# Mutations in a minibinder against a bacterial rhodanese-related sulfurtransferase

The binder covers a set of strands and adjoining loops on a bacterial rhodanese-related sulfurtransferase, a surface where aromatic and aliphatic side chains lie among several acidic ones.

Target sequence: MSNQLQVLSDFQSWYHQYCDGDWEHNETIRISTIDNPGWRVTIDLEGTHCENETFQAIENEIDENNWCHCFIRDGKFEGAGGPCNLLDILSYFNEWAKECKKIKRSSGF

Starting binder, 86 residues: QNLLAQVLAALADGDPLAEKQYPKAKEYYATLAEVEKLKKKAKHHHHNHHQQQQIEGYKMYAKVLKRQLRYYLRRLQEKKQQRQQQ

In silico complex, binder last:
């Protein structure tokens, strides 16, 4: 697992690339614990390369404490997972976000 | 027995965590209602990938809320069993 620190670094870089003085004022990323126990991640996609892209939802259920759900709802990437699944959520996002940049789209302007 | 009724029973019994669970239970059923609303909209239009993604997103959000509520209720039952064994 030599790439765990790289997952966090890639996620930080993704956030930084959109910081232009306006986008970040909307508090676009939230990471919190949930009482199942586990993690919840929400990432606002408005104004990013991923805004109009589709995501194939992920529903991984290994056991009660090892699970990961990732999906899009209301223009946000949402992830939830078990107590040790935070980096899995971020990794799924990072890999999808790389594809958003490769598939450049006209926005619905 | 639905999840909201079980949380309300825990609240009436004075469980200190029930107040935190009550808004989640309400949101779970509101999320299920939104799924049904979105399904009705989809029946009136041709296949739209964004509409299907929105439906799936709300379904998955409901599953996450359900997991949290079921965990709370299971832990509550386990505490009651521990007290009966003392």
């Amino acid at each position: 697992m030599s790439n765990q620190l790289q997952v966090l670094s890639d996620f930080q870089s993704w956030y930084h690339q959109y910081c232009d003085g306006d986008w970040e004022h909307n508090e676009t990323i939230r990471i919190s614990t949930i009482d199942n126990p586990g993690w919840r991640v929400t990432i606002d996609l408005e104004g990013t390369h991923c805004e109009n892209e589709t995501f194939q939802a992920i529903e991984n259920e290994i056991d009660e404490n090892n699970w990961c759900h990732c999906f899009i709802r209301d223009g946000k990437f949402e992830g939830a997972g078990g107590p040790c699944n935070l980096l899995d959520i971020l990794s799924y996002f990072n890999e999808w976000a790389k594809e958003c940049k490769k598939i450049k789209r006209s926005s619905g302007f | 027995q639905n999840l909201l009724a079980q949380v309300l029973a825990a609240l009436a019994d004075g469980d200190p965590l029930a107040e935190k669970q009550y808004p989640k239970a309400k949101e779970y059923y509101a999320t299920l209602a939104e799924v049904e609303k979105l399904k009705k909209k989809a029946k009136h239009h041709h296949h739209n990938h964004h509409q299907q993604q929105q439906i799936e997103g709300y379904k998955m959000y409901a599953k996450v809320l359900k997991r949290q509520l079921r965990y709370y209720l299971r832990r509550l039952q386990e505490k009651k069993q521990q007290r009966q064994q003392q």

The binder's third helix makes most of the contacts, while its second reaches target Asp35. All structures and binding effects here are computed, and only experiments could confirm them. Each round mutates the template, meaning the best design so far.

Round 1. What E27D with Y71H does to predicted binding is leave it about as is. Binder position 27, in the second helix, has no lasting contact either way. His71 trades the tyrosine's contact with target Pro37 for a hydrogen bond to the Asn36 backbone, possibly an even exchange. The template stays, as after any tie or loss.

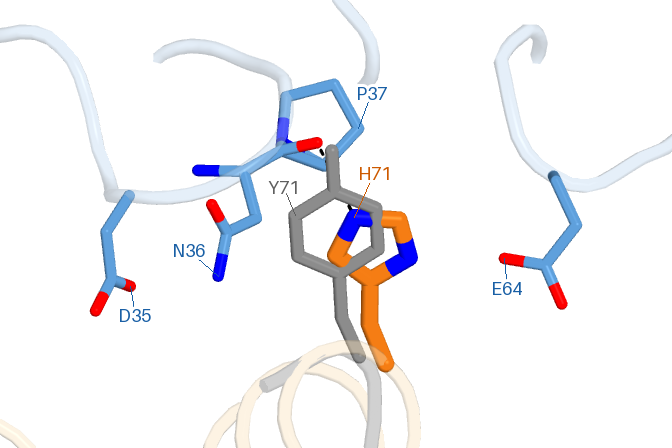
Y71H beside target Asn36 and Pro37, with the old side chain gray, the new one orange and target residues blue. Here and below, any dashes link polar atoms that lie close in one sampled model; the text follows the consensus of the predictions, so the two can differ.

Round 2. In terms of modelled binding, E56H with G57A is a large step backward. Binder residue 56 still only grazes the target. The new alanine meets target Arg73, but binder Gln53 loses its hold on target Thr54, Phe55 and Ile72. Even a methyl group may crowd the helix here, though neither mutation is tested alone.

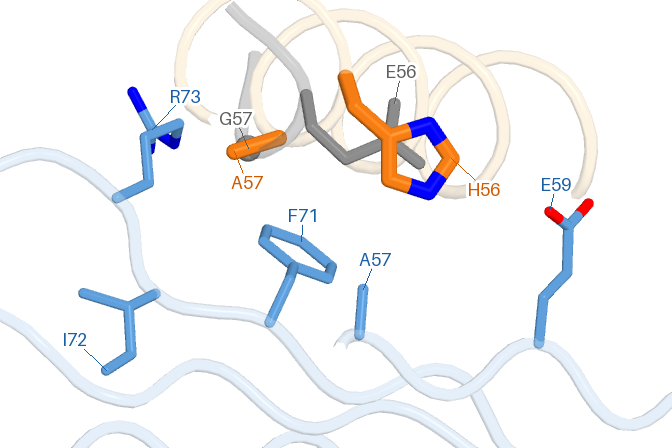
G57A and E56H with target Ala57, Phe71, Ile72 and Arg73.

Round 3. The K20R/R67H mutant is expected to bind much as the template does. Binder Arg20 gains a salt bridge to target Asp35. His67 gives up the salt bridge to target Glu61 but hydrogen-bonds to that glutamate, Trp67 and the Glu64 backbone, so gains may offset the loss.

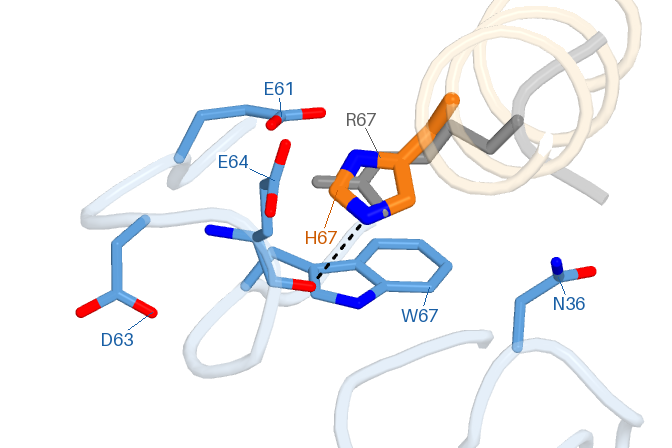
R67H with target Glu61, Glu64 and Trp67.

Round 4. What Q53L with Q54H does to computed binding is weaken it. Leucine keeps contact with target Thr54, but loses Ile72 and cannot hydrogen-bond to the Phe55 backbone. Histidine only brushes target Asp74, whose backbone and side chain the glutamine bonded. These missing polar links probably explain the decline.

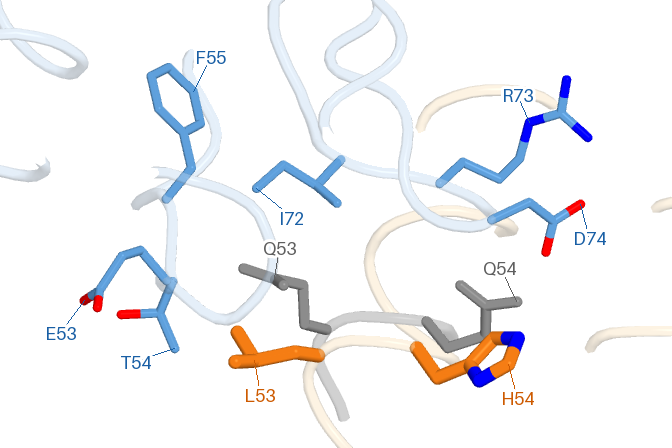
Q53L and Q54H with target Thr54, Phe55, Ile72 and Asp74.

Round 5. For predicted binding, V64A with Q68E is a step backward. Binder Val64 rests against target His69 and Ala80, which the shorter alanine no longer holds. Glu68 gains contact with target Ile34 and a salt bridge to Arg40, apparently too little to replace that packing.

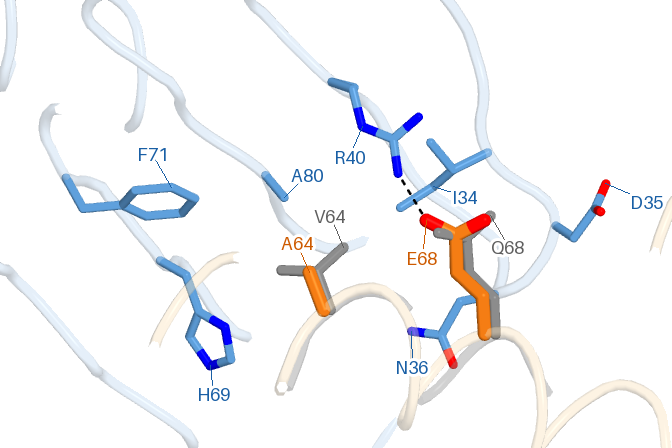
V64A and Q68E with target Ile34, Arg40, His69 and Ala80.

Round 6. The H50L/Y58H mutant is predicted to bind about as well as the template. Leu50 lies against target Asn52, as the histidine does. His58 keeps the tyrosine's contact with target Arg73 and its hydrogen bond to Asp74, suggesting that a smaller polar ring can serve.

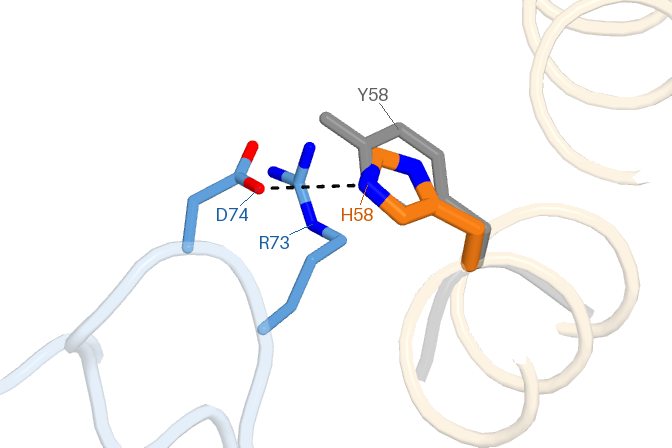
Y58H with target Arg73 and Asp74.

Round 7. Q21H with R74K leaves modelled binding essentially as it is. Binder His21 still hydrogen-bonds to target Asp35, and binder Lys74 retains the salt bridge to target Glu64. Both preserve chemistry suited to these acidic loop residues.

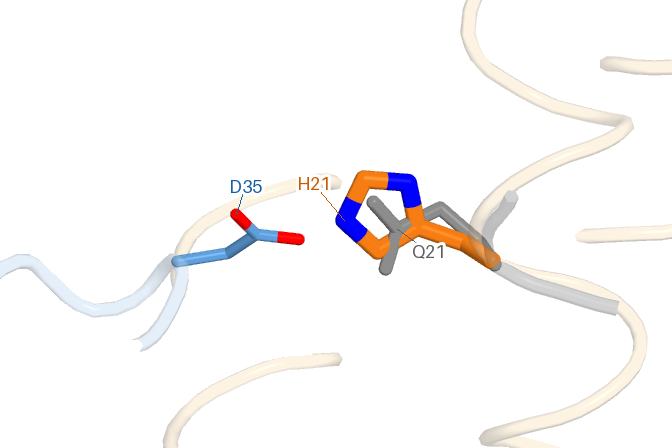
Q21H with target Asp35.

Round 8. In computed binding, Q53L with E56D is a step back from the template. Leu53 again loses target Ile72 and the Phe55 backbone bond, and Asp56 makes no stable contact. Binder Gln54 also loses its bonds to target Asp74. A second decline involving Leu53 points toward a need for the glutamine.

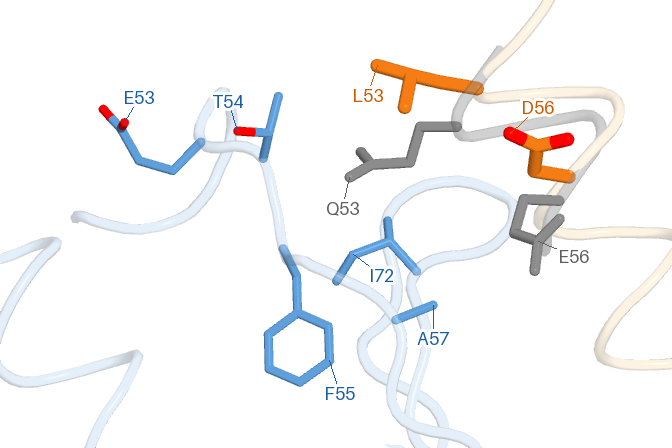
Q53L and E56D with target Thr54, Phe55, Ala57 and Ile72.

Round 9. The H50L/Q53N mutant is expected to bind less avidly than the template. Asn53 keeps the bond to the target's Phe55 backbone but loses Ile72, and Leu50 now only skims target Asn52 and Thr54. Glutamine's length may matter as well as its amide.

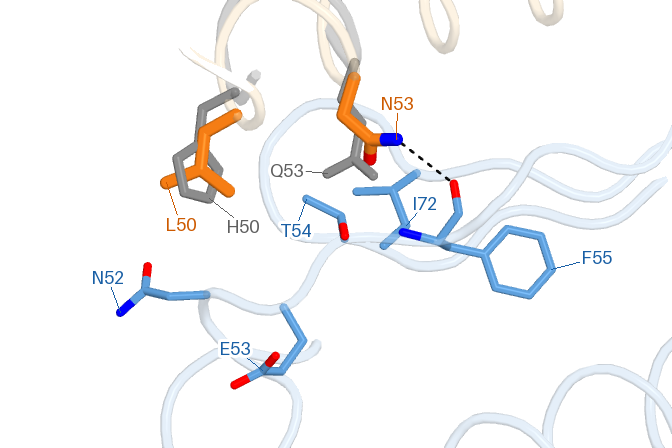
Q53N and H50L with target Asn52, Thr54, Phe55 and Ile72.

Round 10. What Q54N with Q68M does to predicted binding is strengthen it. Asn54 keeps the hydrogen bonds to target Asp74 with a shorter side chain. Met68 settles against target Ile34 and Asn36, which the glutamine hardly reaches, and binder Tyr61 gains contact with target Arg40. Added nonpolar packing and a less flexible amide could each contribute. Both mutations enter the template.

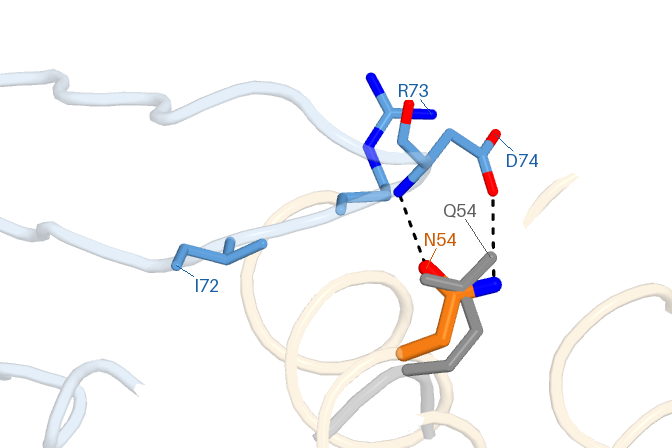
Q54N with target Ile72, Arg73 and Asp74.

Round 11. In modelled binding, R67L with Y71F is neither a gain nor a loss. Leu67 lies against target Glu61 and Trp67 without the arginine's polar bonds, and the ring at binder position 71 moves from target Asn36 and Pro37 to Glu64 and Trp67. A new salt bridge from binder Arg75 to target Glu64 may compensate.

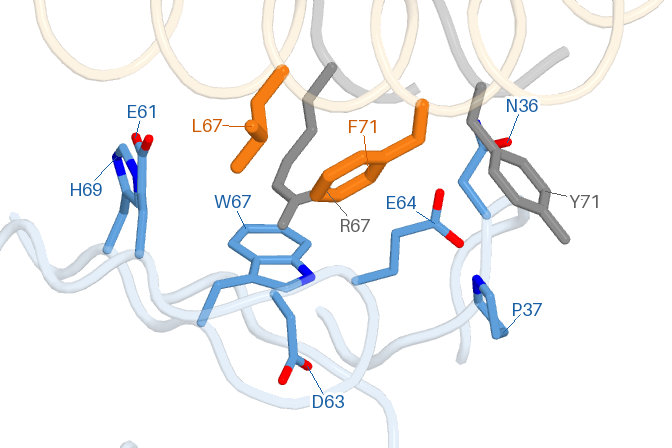
R67L and Y71F with target Asn36, Pro37, Glu61, Glu64 and Trp67.

Round 12. The G57I/Y61Q mutant is predicted to bind far less avidly than the template. It cannot be placed reliably on the target, so its contacts are unknown. In the template, Gly57 sits near target Phe71, Ile72 and Arg73, while Tyr61 rests on target Arg40, Phe71 and Arg73. Crowding by isoleucine and loss of the ring are both plausible causes.

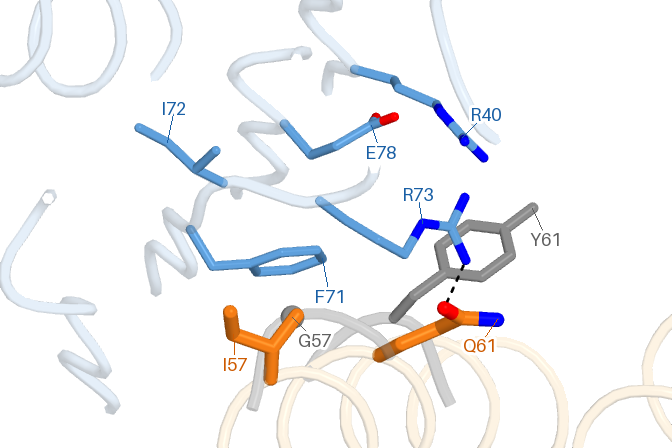
G57I and Y61Q with target Arg40, Phe71, Ile72 and Arg73.

Round 13. Y58S with R67M weakens computed binding. Ser58 hydrogen-bonds to target Arg73 but loses the ring's packing and the bond to Asp74. Met67 touches target Glu61 and Trp67 without a salt bridge. Since leucine makes similar contacts in the tie of round 11, the serine is the likelier cause.

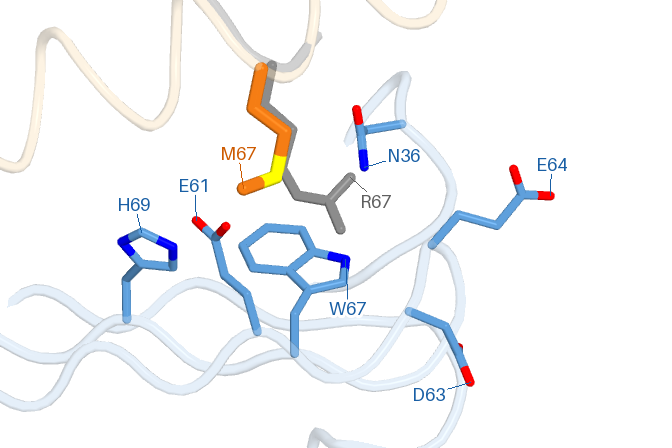
R67M with target Glu61, Glu64 and Trp67.

Round 14. For predicted binding, K24R with R67K is neither an advance nor a setback. Both keep a positive charge, and the salt bridges to target Asp35 and Glu61 persist. Lys67 loses target Asn36 and the Glu64 backbone bond at no evident cost.

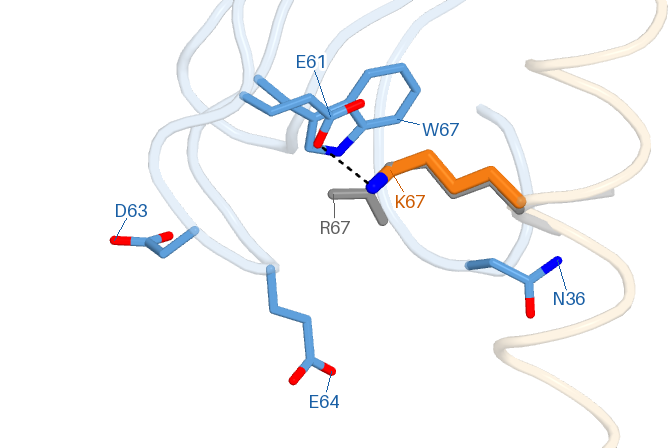
R67K with target Asn36, Glu61, Glu64 and Trp67.

Round 15. The N54Y/Y58H mutant is expected to bind far less avidly than the template. Bulky Tyr54 scarcely meets target Asp74, and His58 retains only target Arg73, so neither hydrogen-bonds to the aspartate. His58 is tolerated in round 6, which suggests that the fault lies with Tyr54 or the combination.

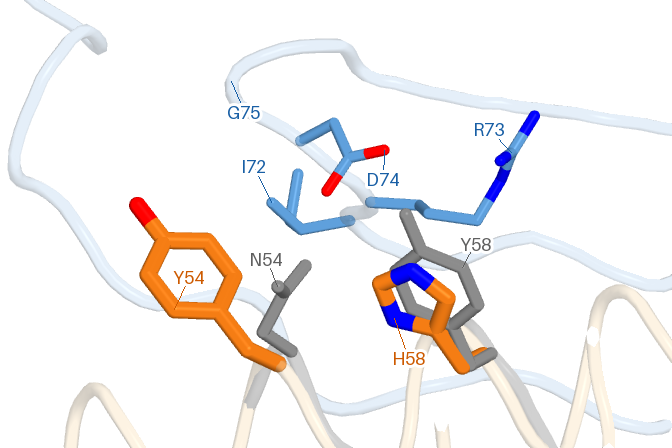
N54Y and Y58H with target Arg73 and Asp74.

Round 16. What Q53D with M60W does to modelled binding is weaken it sharply. Asp53 loses all the glutamine's stable contacts and brings negative charge toward an acidic surface. Trp60 keeps target Glu59 and Phe71 but exchanges His69 for Ala57. The result fits earlier losses at binder position 53, though the tryptophan's bulk may contribute.

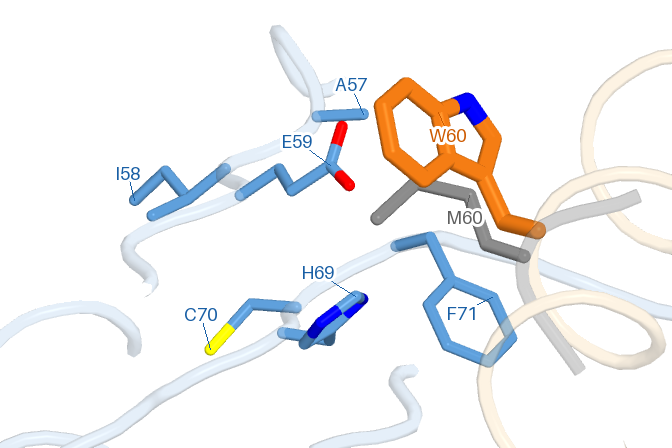
M60W with target Ala57, Glu59, His69 and Phe71.

Round 17. In computed binding, E56R with R67K is neither a gain nor a loss. Arg56 makes fuller contact with target Ala57 but finds no charged partner. Lys67 keeps the salt bridge to target Glu61 and the contacts with Asn36 and Trp67, so little changes.

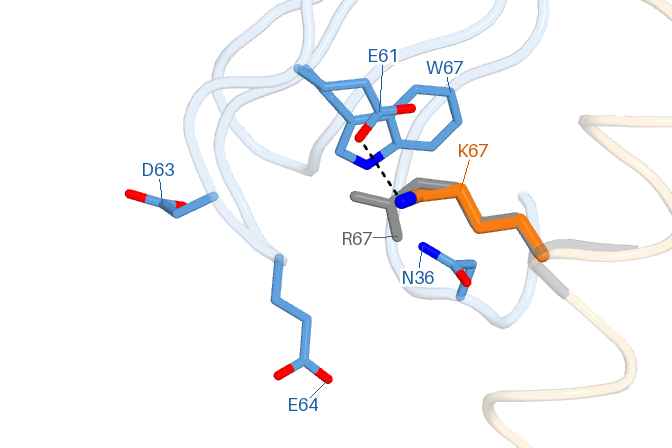
R67K with target Asn36, Glu61 and Trp67.

Round 18. The H50L/M60Q mutant is predicted to bind more avidly than the template. Leu50 keeps the contact with target Asn52. Gln60 stays against target Phe71 and hydrogen-bonds to Glu59 and His69, polar strand residues that methionine merely leans on. These bonds are the likelier source of the gain, since earlier pairs containing H50L bring none, but M60Q is not tested alone. Both mutations are kept.

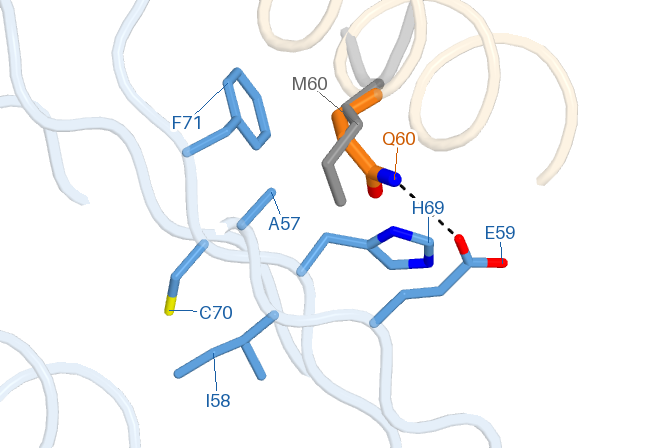
M60Q with target Glu59, His69 and Phe71.

The best design overall carries H50L, Q54N, M60Q and Q68M. It is predicted to bind better than the starting design, and its interface is modelled with confidence.

Final sequence: QNLLAQVLAALADGDPLAEKQYPKAKEYYATLAEVEKLKKKAKHHHHNHLQQQNIEGYKQYAKVLKRMLRYYLRRLQEKKQQRQQQ

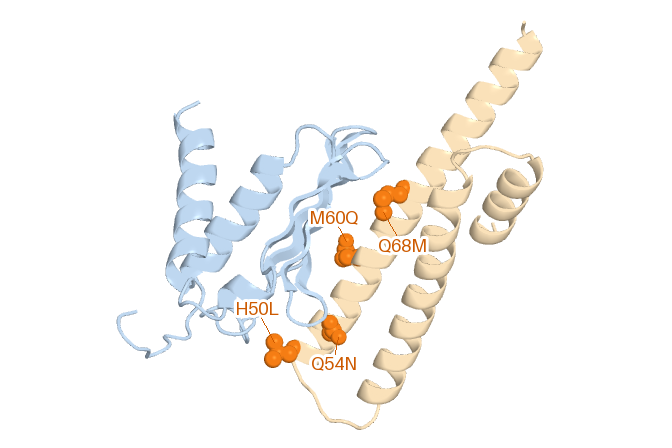
The final complex, with the target pale blue, the binder pale orange and the side chains changed by H50L, Q54N, M60Q and Q68M as orange spheres.

The predictions favor a helix that presents amides of suitable length: Gln53 to reach target Ile72 and the Phe55 backbone, Asn54 to hold target Asp74, and Gln60 to bond with target Glu59 and His69. They also favor binder Gly57 and rings at binder positions 58 and 61, around target Arg73. Nonpolar side chains appear to suit binder position 64, over target His69 and Ala80, and binder position 68, against target Ile34. Because the mutations come in pairs, these individual preferences are inferences.

Binder positions 21, 24 and 74 accept substitutes that preserve their bonds to acidic target residues, and positions 50, 67 and 71 tolerate broader change. The predictions argue against shortening Gln53 or removing its amide, placing an aromatic ring at 54, adding bulk at 57, and trimming the side chains that pack at 58, 61 and 64.